Q: The target is Mini-ribonuclease 3 from Lactobacillaceae, and the binder is a nanobody, with residues numbered sequentially along each chain.

Target: MHNLQYEQMNGLSLAYIGDAIYELEVRQHLLSLGITKVNALQKQSKFYVSAKAHAALFNHMTTDNILTEQELVYFKRGRNAKSHTKAKNTDVVTYRISTGVEALFGYLYLSEQHERISQLMRWIFEQVETGRTSE

Starting binder: QLQLVESGGGLVQPGGSLRLSCEASGSISSIAAMAWYRQAPGKQRELVAWISSLGDTYYADSVKGRFTISRDNAKNTVYLQMNSLRPEDTAIYYCAALEVSDDSKKKHWGKGTPVTVSS

Structure prediction before any mutation:
């Protein structure tokens, strides 16, 4: 690897692609569950992709010591990034943590850590489906 | 209420085989996935194998190529065929089922069946 593009990218750009990667993994998972109605797919997706879900997952990642120090660097780059767009009905702290989670996945994708993405997504599905993110 | 009953655990020699069964009963109409987890003494419960209602599967790296998860939809039963067993496979094995509706989900757990692989 000659150039380190992701190491110089700002947190919002990392979150931009990380949002897509995270969403793709969730969509593939939900389809594998046999859910066929689009409205049901949309309702179920919120348990995994909402800003509240991301924040709850990050709290559990911290408690369970899931993330490496390097991964935390990229999470913080997303969390600390300034944004001109604010989510309706979501407080600023929750929105920033969500952006941090997305930036983490952006980093993992751009650094080609596909096995790590799969490990984290399996862990995420377990947390959501065990009810650790429902409040 | 959904109930899960595991069977097939026991004592086996290294290199041997066991077949675990988990029968679901009660409110089974919304089961979207079933899985086997295991918990060894002093360790956290870990996912071993998972199967969706559409037949997609996942295996932990430690069991790939040795364990096979399968379903019998007519009996609402999931199986775990465990081959080439090793002492590190010793654990209590738990069946789990994910119940999904349009706007809710709940994971159900069996009581567990012990598996011992003695050298």
């Amino acid at each position: 690897m000659h150039n380190l593009q992701y190491e110089q990218m700002n947190g919002l750009s990392l979150a931009y692609i990380g949002d897509a990667i995270y969403e793709l993994e969730v969509r593939q998972h939900l389809l594998s569950l046999g859910i066929t109605k689009v409205n049901a797919l949309q309702k179920q997706s919120k348990f995994y992709v909402s800003a509240k879900a991301h924040a709850a997952l990050f709290n559990h990642m911290t408690t369970d010591n899931i993330l490496t120090e390097q991964e935390l660097v990229y999470f913080k780059r997303g969390r600390n990034a300034k944004s001109h767009t604010k989510a309706k009905n979501t407080d600023v702290v929750t929105y920033r943590i969500s952006t941090g989670v997305e930036a983490l996945f952006g980093y993992l994708y751009l650094s080609e850590q596909h096995e790590r993405i799969s490990q984290l997504m399996r862990w995420i599905f377990e947390q959501v489906e065990t009810g650790r993110t429902s409040e | 209420q959904l109930q899960l009953v595991e069977s097939g655990g026991g004592l086996v020699q290294p290199g041997g085989s066991l077949r675990l069964s988990c029968e679901a009963s009660g409110s089974i109409s919304s089961i979207a996935a079933m899985a086997w987890y295991r918990q060894a003494p002093g360790k956290q419960r870990e996912l071993v194998a998972w199967i969706s209602s559409l037949g997609d599967t996942y295996y932990a790296d430690s069991v790939k190529g040795r364990f096979t998860i399968s379903r019998d939809n007519a009996k609402n039963t999931v199986y775990l065929q465990m081959n080439s067993l090793r002492p590190e496979d010793t654990a209590i094995y738990y069946c789990a089922a994910l119940e999904v509706s349009d706007d809710s989900k709940k994971k159900h757990w069996g009581k567990g069946t012990p598996v011992t692989v003695s050298s």

A: Every structure and effect described here is computed rather than measured.

Q: Does the first change, L98P, hurt or help binding?

A: It hurts predicted binding badly. The binder's Leu98, in CDR3, rests against target Leu33 and Glu129. With proline, the binder cannot be placed reliably, so there are no new contacts to compare.

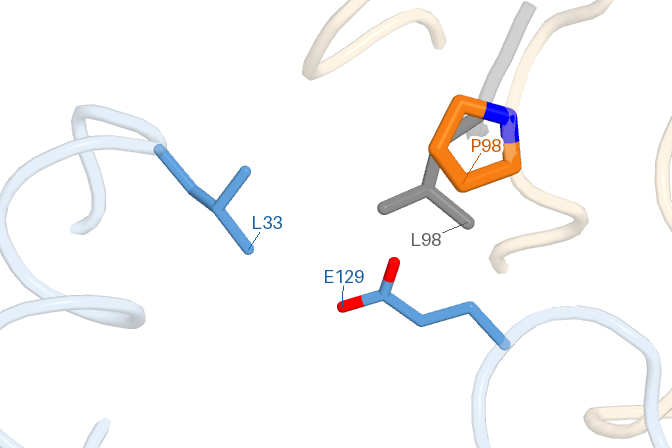
L98P laid onto the earlier pose, with the old side chain gray, the new one orange, and target Leu33 and Glu129 blue. In every panel, a dashed line is a polar contact in that particular model; some don't hold up in repeat predictions, and the text doesn't count them.

Q: Does K105P favour binding or disfavour it?

A: Neither, the prediction suggests. In CDR3, proline keeps lysine's contacts with target Phe47 and Glu129 but loses Val128, while other contacts come and go. The starting design remains the template, the best so far.

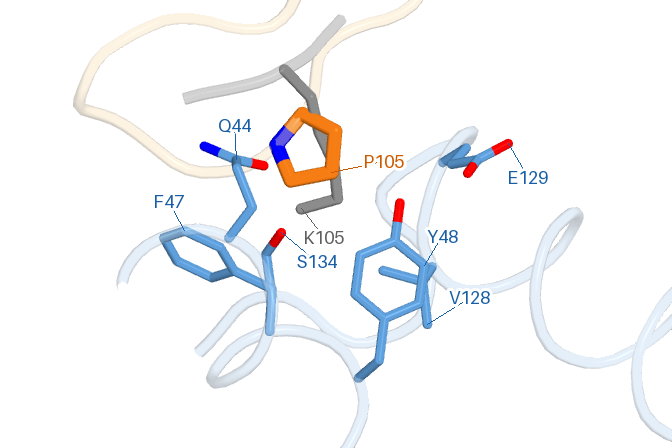
K105P with target Phe47, Val128 and Glu129.

Q: Is the A32L variant worse at binding than the template?

A: Yes, it is predicted to be far worse. The binder's Ala32, in CDR1, touches target Leu33. Leucine may be too bulky here, though no dependable complex emerges to confirm that.

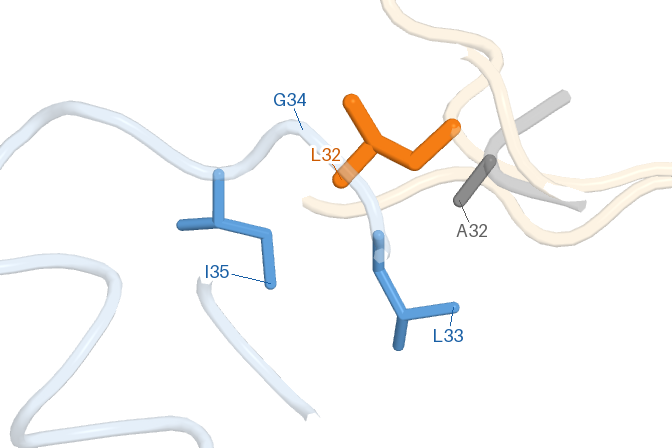
A32L with target Leu33, Gly34 and Ile35.

Q: Does S104P bring stronger binding?

A: No, modelled binding weakens sharply. The backbone of Ser104, in CDR3, hydrogen-bonds to target Gln44. Proline lacks an amide hydrogen and restricts the backbone, either of which might explain why the binder's placement becomes uncertain.

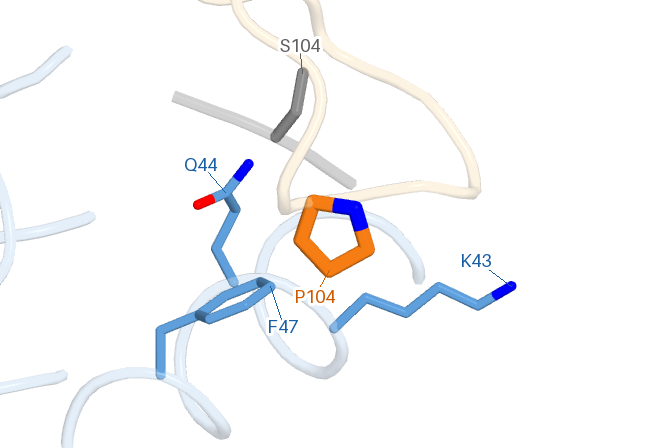
S104P with target Lys43, Gln44 and Phe47.

Q: I'm worried A32G might wreck binding. Should I be?

A: Yes, binding is predicted to worsen greatly. Glycine removes the methyl group that meets target Leu33, and no convincing binding arrangement remains. This template may depend on that small contact.

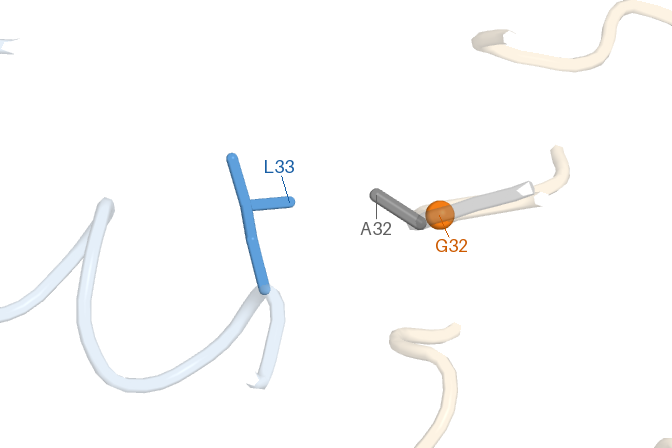
A32G laid onto the earlier pose, with target Leu33.

Q: Does L98Q hurt or help?

A: It hurts severely in the prediction, leaving the binder without a clear position. Glutamine and proline both fail here, which suggests that leucine's hydrophobic contact with target Leu33 matters.

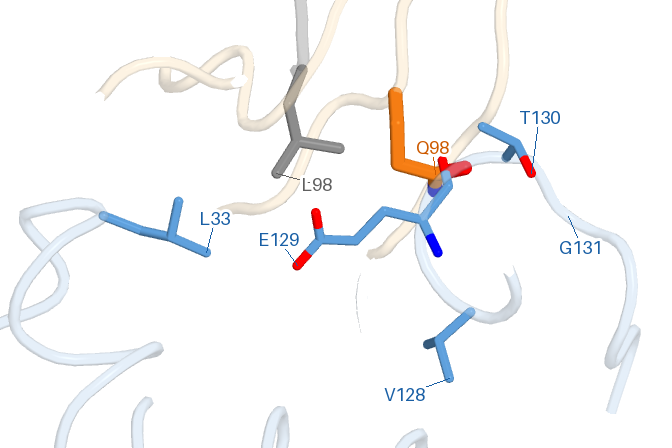
L98Q with target Leu33, Val128 and Glu129.

Q: Does S101F favour binding or disfavour it?

A: It strongly disfavours predicted binding. Ser101, in CDR3, hydrogen-bonds through its backbone to target Gln44. A large ring might disturb the loop, but the variant's structure is too uncertain to tell.

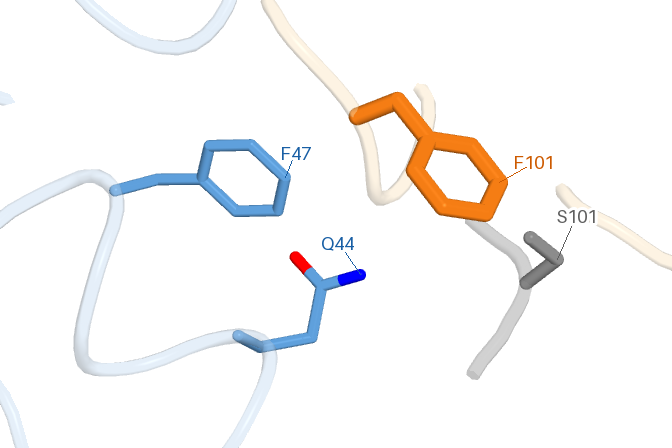
S101F laid onto the earlier pose, with target Gln44 and Phe47.

Q: Is S52Y/K105P worse at binding than the template?

A: No, it is predicted to be far better, and it becomes the template. In CDR2, Ser52 touches target Ser32 and bonds to its backbone. Tyrosine reaches further, hydrogen-bonding to target His29 and Arg122 and lying against His29, Ser32 and Leu33, while the binder's Trp50 loses its contacts.

Binder Pro105 meets target Phe47, Tyr48 and Glu129. Nearby, binder Ser104 gains contact with target Phe47, and binder Asp103 and Lys107 gain backbone hydrogen bonds to target Gln44 and Glu129, respectively. Since K105P alone is neutral, tyrosine probably drives the gain, though the two may cooperate.

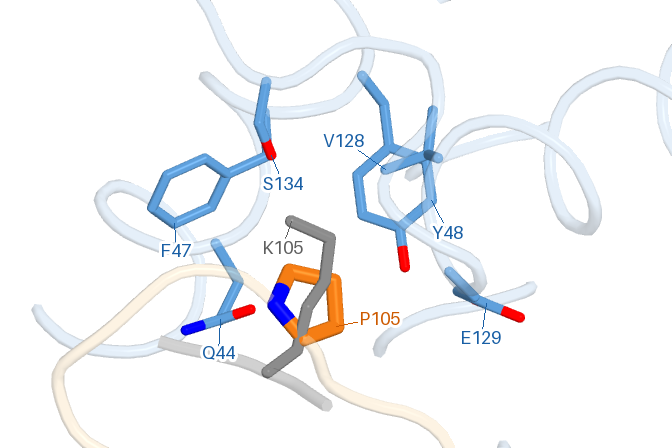
K105P with target Gln44, Phe47, Tyr48 and Glu129.

Q: Does Y52F bring stronger binding than this new template?

A: No, computed binding drops steeply. Without the hydroxyl, the ring loses its hydrogen bonds to target His29 and Arg122 and touches only Leu33. The polar tip apparently anchors the whole side chain.

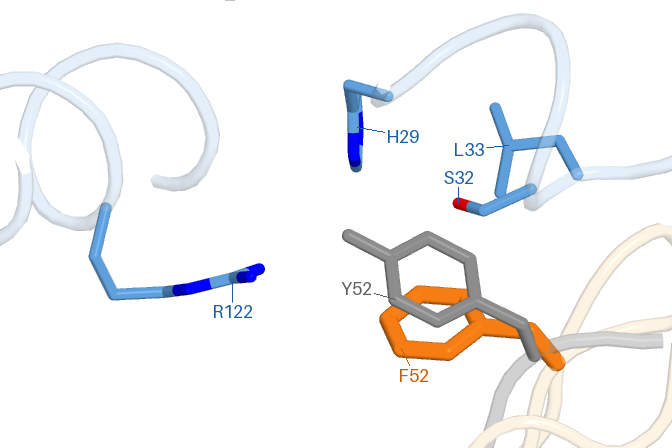
Y52F with target His29, Ser32, Leu33 and Arg122.

Q: Should I worry that A33G might wreck binding?

A: Yes, binding is expected to be much weaker. The binder's Ala33, in CDR1, only grazes target Leu33, and glycine makes no lasting contact. Binder Tyr52 also loses its bond to target His29, although binder Ser53 gains one to target Gly34. Alanine may therefore act indirectly, keeping the tyrosine in position.

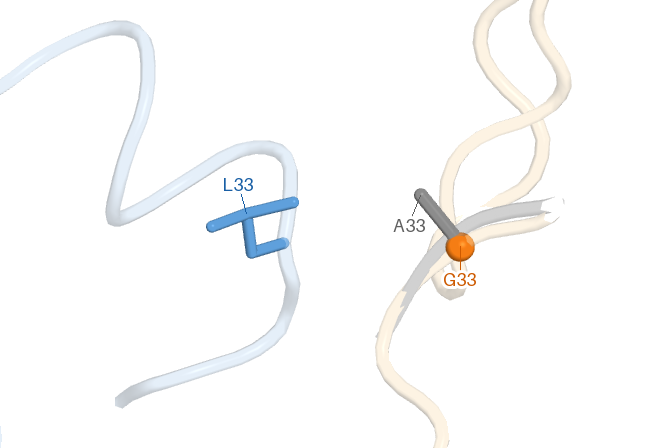
A33G with target Leu33.

Q: Does P105M hurt or help?

A: It hurts predicted binding greatly. Methionine touches target Gln44 and Glu129 but leaves Phe47 and Tyr48, and the CDR3 contacts gained alongside proline disappear. New salt bridges from binder Asp102 and Asp103 to target Lys37 and Lys43 do not compensate. Lysine and proline both reach target Phe47, so losing that ring may be the problem.

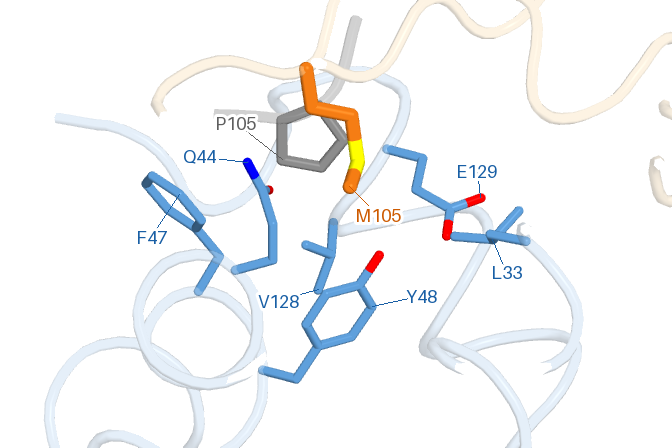
P105M with target Gln44, Phe47, Tyr48 and Glu129.

Q: Does Y58W/L98V favour binding or disfavour it?

A: It heavily disfavours modelled binding. In CDR2, Tyr58 leans on target Arg122, which tryptophan hardly brushes. In CDR3, the shorter valine keeps target Glu129 but loses Leu33. Either loss could matter, and this round cannot separate them.

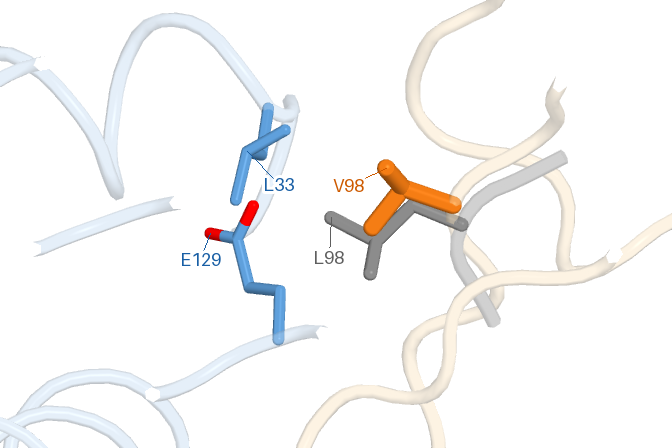
L98V with target Leu33 and Glu129.

Q: On the current template, is A32G worse at binding?

A: No, it is predicted to be better, and it is carried forward. Glycine only skims target Ser32 and Leu33, so contacts do not explain the gain. The same change is very damaging in the starting design. Perhaps binder Tyr52, which now covers target Leu33, makes alanine's methyl group dispensable.

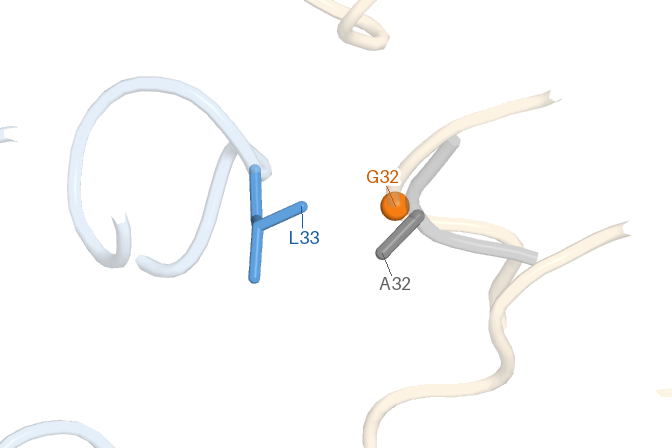
A32G with target Leu33.

Q: Does L54W bring stronger binding?

A: No, predicted binding weakens. Leu54, in CDR2, touches target Ser32 and Gly34 and shares a backbone hydrogen bond with that serine. Tryptophan keeps all this and adds target Leu31, so the contacts leave the decline unexplained.

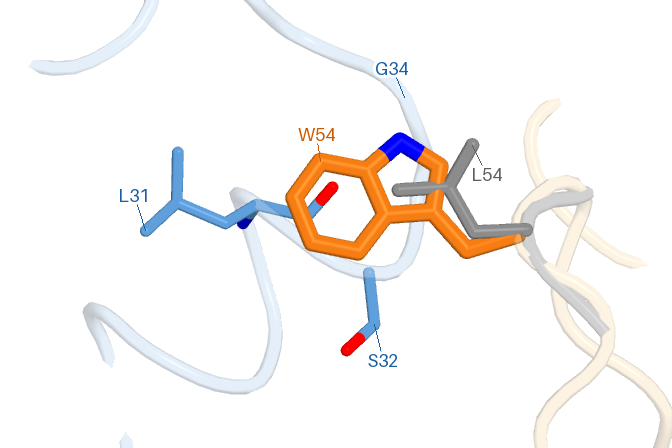
L54W with target Leu31, Ser32 and Gly34.

Q: I'm worried about V100I/S101T. Should I be?

A: No, it seems to leave predicted binding alone, so the template stays. In CDR3, isoleucine keeps valine's contact with target Ile35 and adds Leu33 and Gln44, while threonine preserves the backbone bond to Gln44. Binder Pro105 loses target Tyr48, however, so gains and losses may cancel.

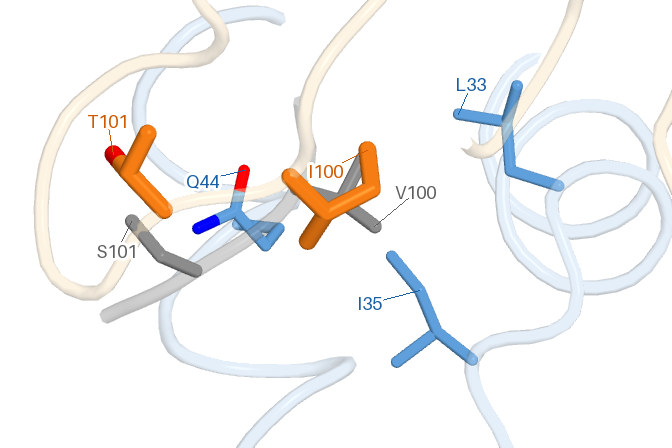
V100I/S101T with target Leu33, Ile35 and Gln44.

Q: Does L54Y/D103L hurt or help?

A: It hurts computed binding. Binder Tyr54 keeps target Gly34 but loses both the contact and the backbone bond with Ser32. In CDR3, Leu103 retains aspartate's backbone bond to target Gln44. With L54W, this hints that large rings suit position 54 poorly, but removing aspartate's charge could also contribute.

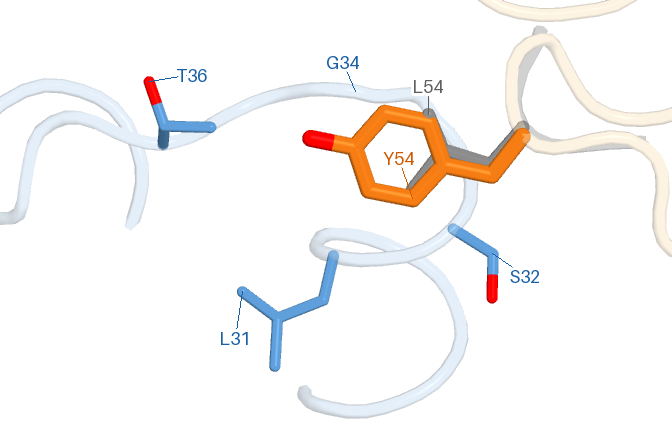
L54Y with target Leu31, Ser32, Gly34 and Thr36.

Q: Which design is best overall?

A: The one carrying A32G/S52Y/K105P, which has a confidently modelled interface and is predicted to bind far better than the start.

Its sequence: QLQLVESGGGLVQPGGSLRLSCEASGSISSIGAMAWYRQAPGKQRELVAWIYSLGDTYYADSVKGRFTISRDNAKNTVYLQMNSLRPEDTAIYYCAALEVSDDSPKKHWGKGTPVTVSS

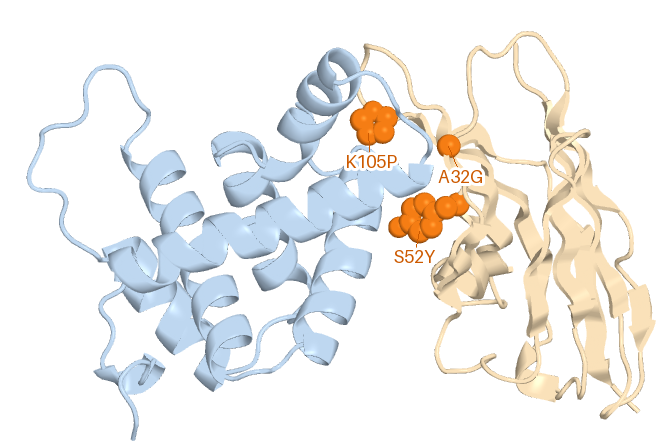
The final complex, with the target pale blue, the binder pale orange and the side chains that differ from the start as orange spheres.

Q: What does this target want from a binder?

A: The predictions favour tyrosine at binder position 52, with its ring against target Leu33 and its hydroxyl bonded to His29 and Arg122. They also favour hydrophobic leucine at 98, against target Leu33, and compact proline at 105, against target Phe47 and Tyr48. The CDR3 backbone bonds to target Gln44, and the conservative pair V100I/S101T is tolerated. Binder Tyr37 and Lys107 make polar contacts with target Glu126, though no round tests them.

On the binder, the predictions argue against proline at 98 or 104, glutamine at 98, methionine at 105, glycine at 33, phenylalanine at 52 or 101, and large rings at 54. Binder position 32 seems to need something small, with alanine preferred at the start and glycine once S52Y/K105P is in place.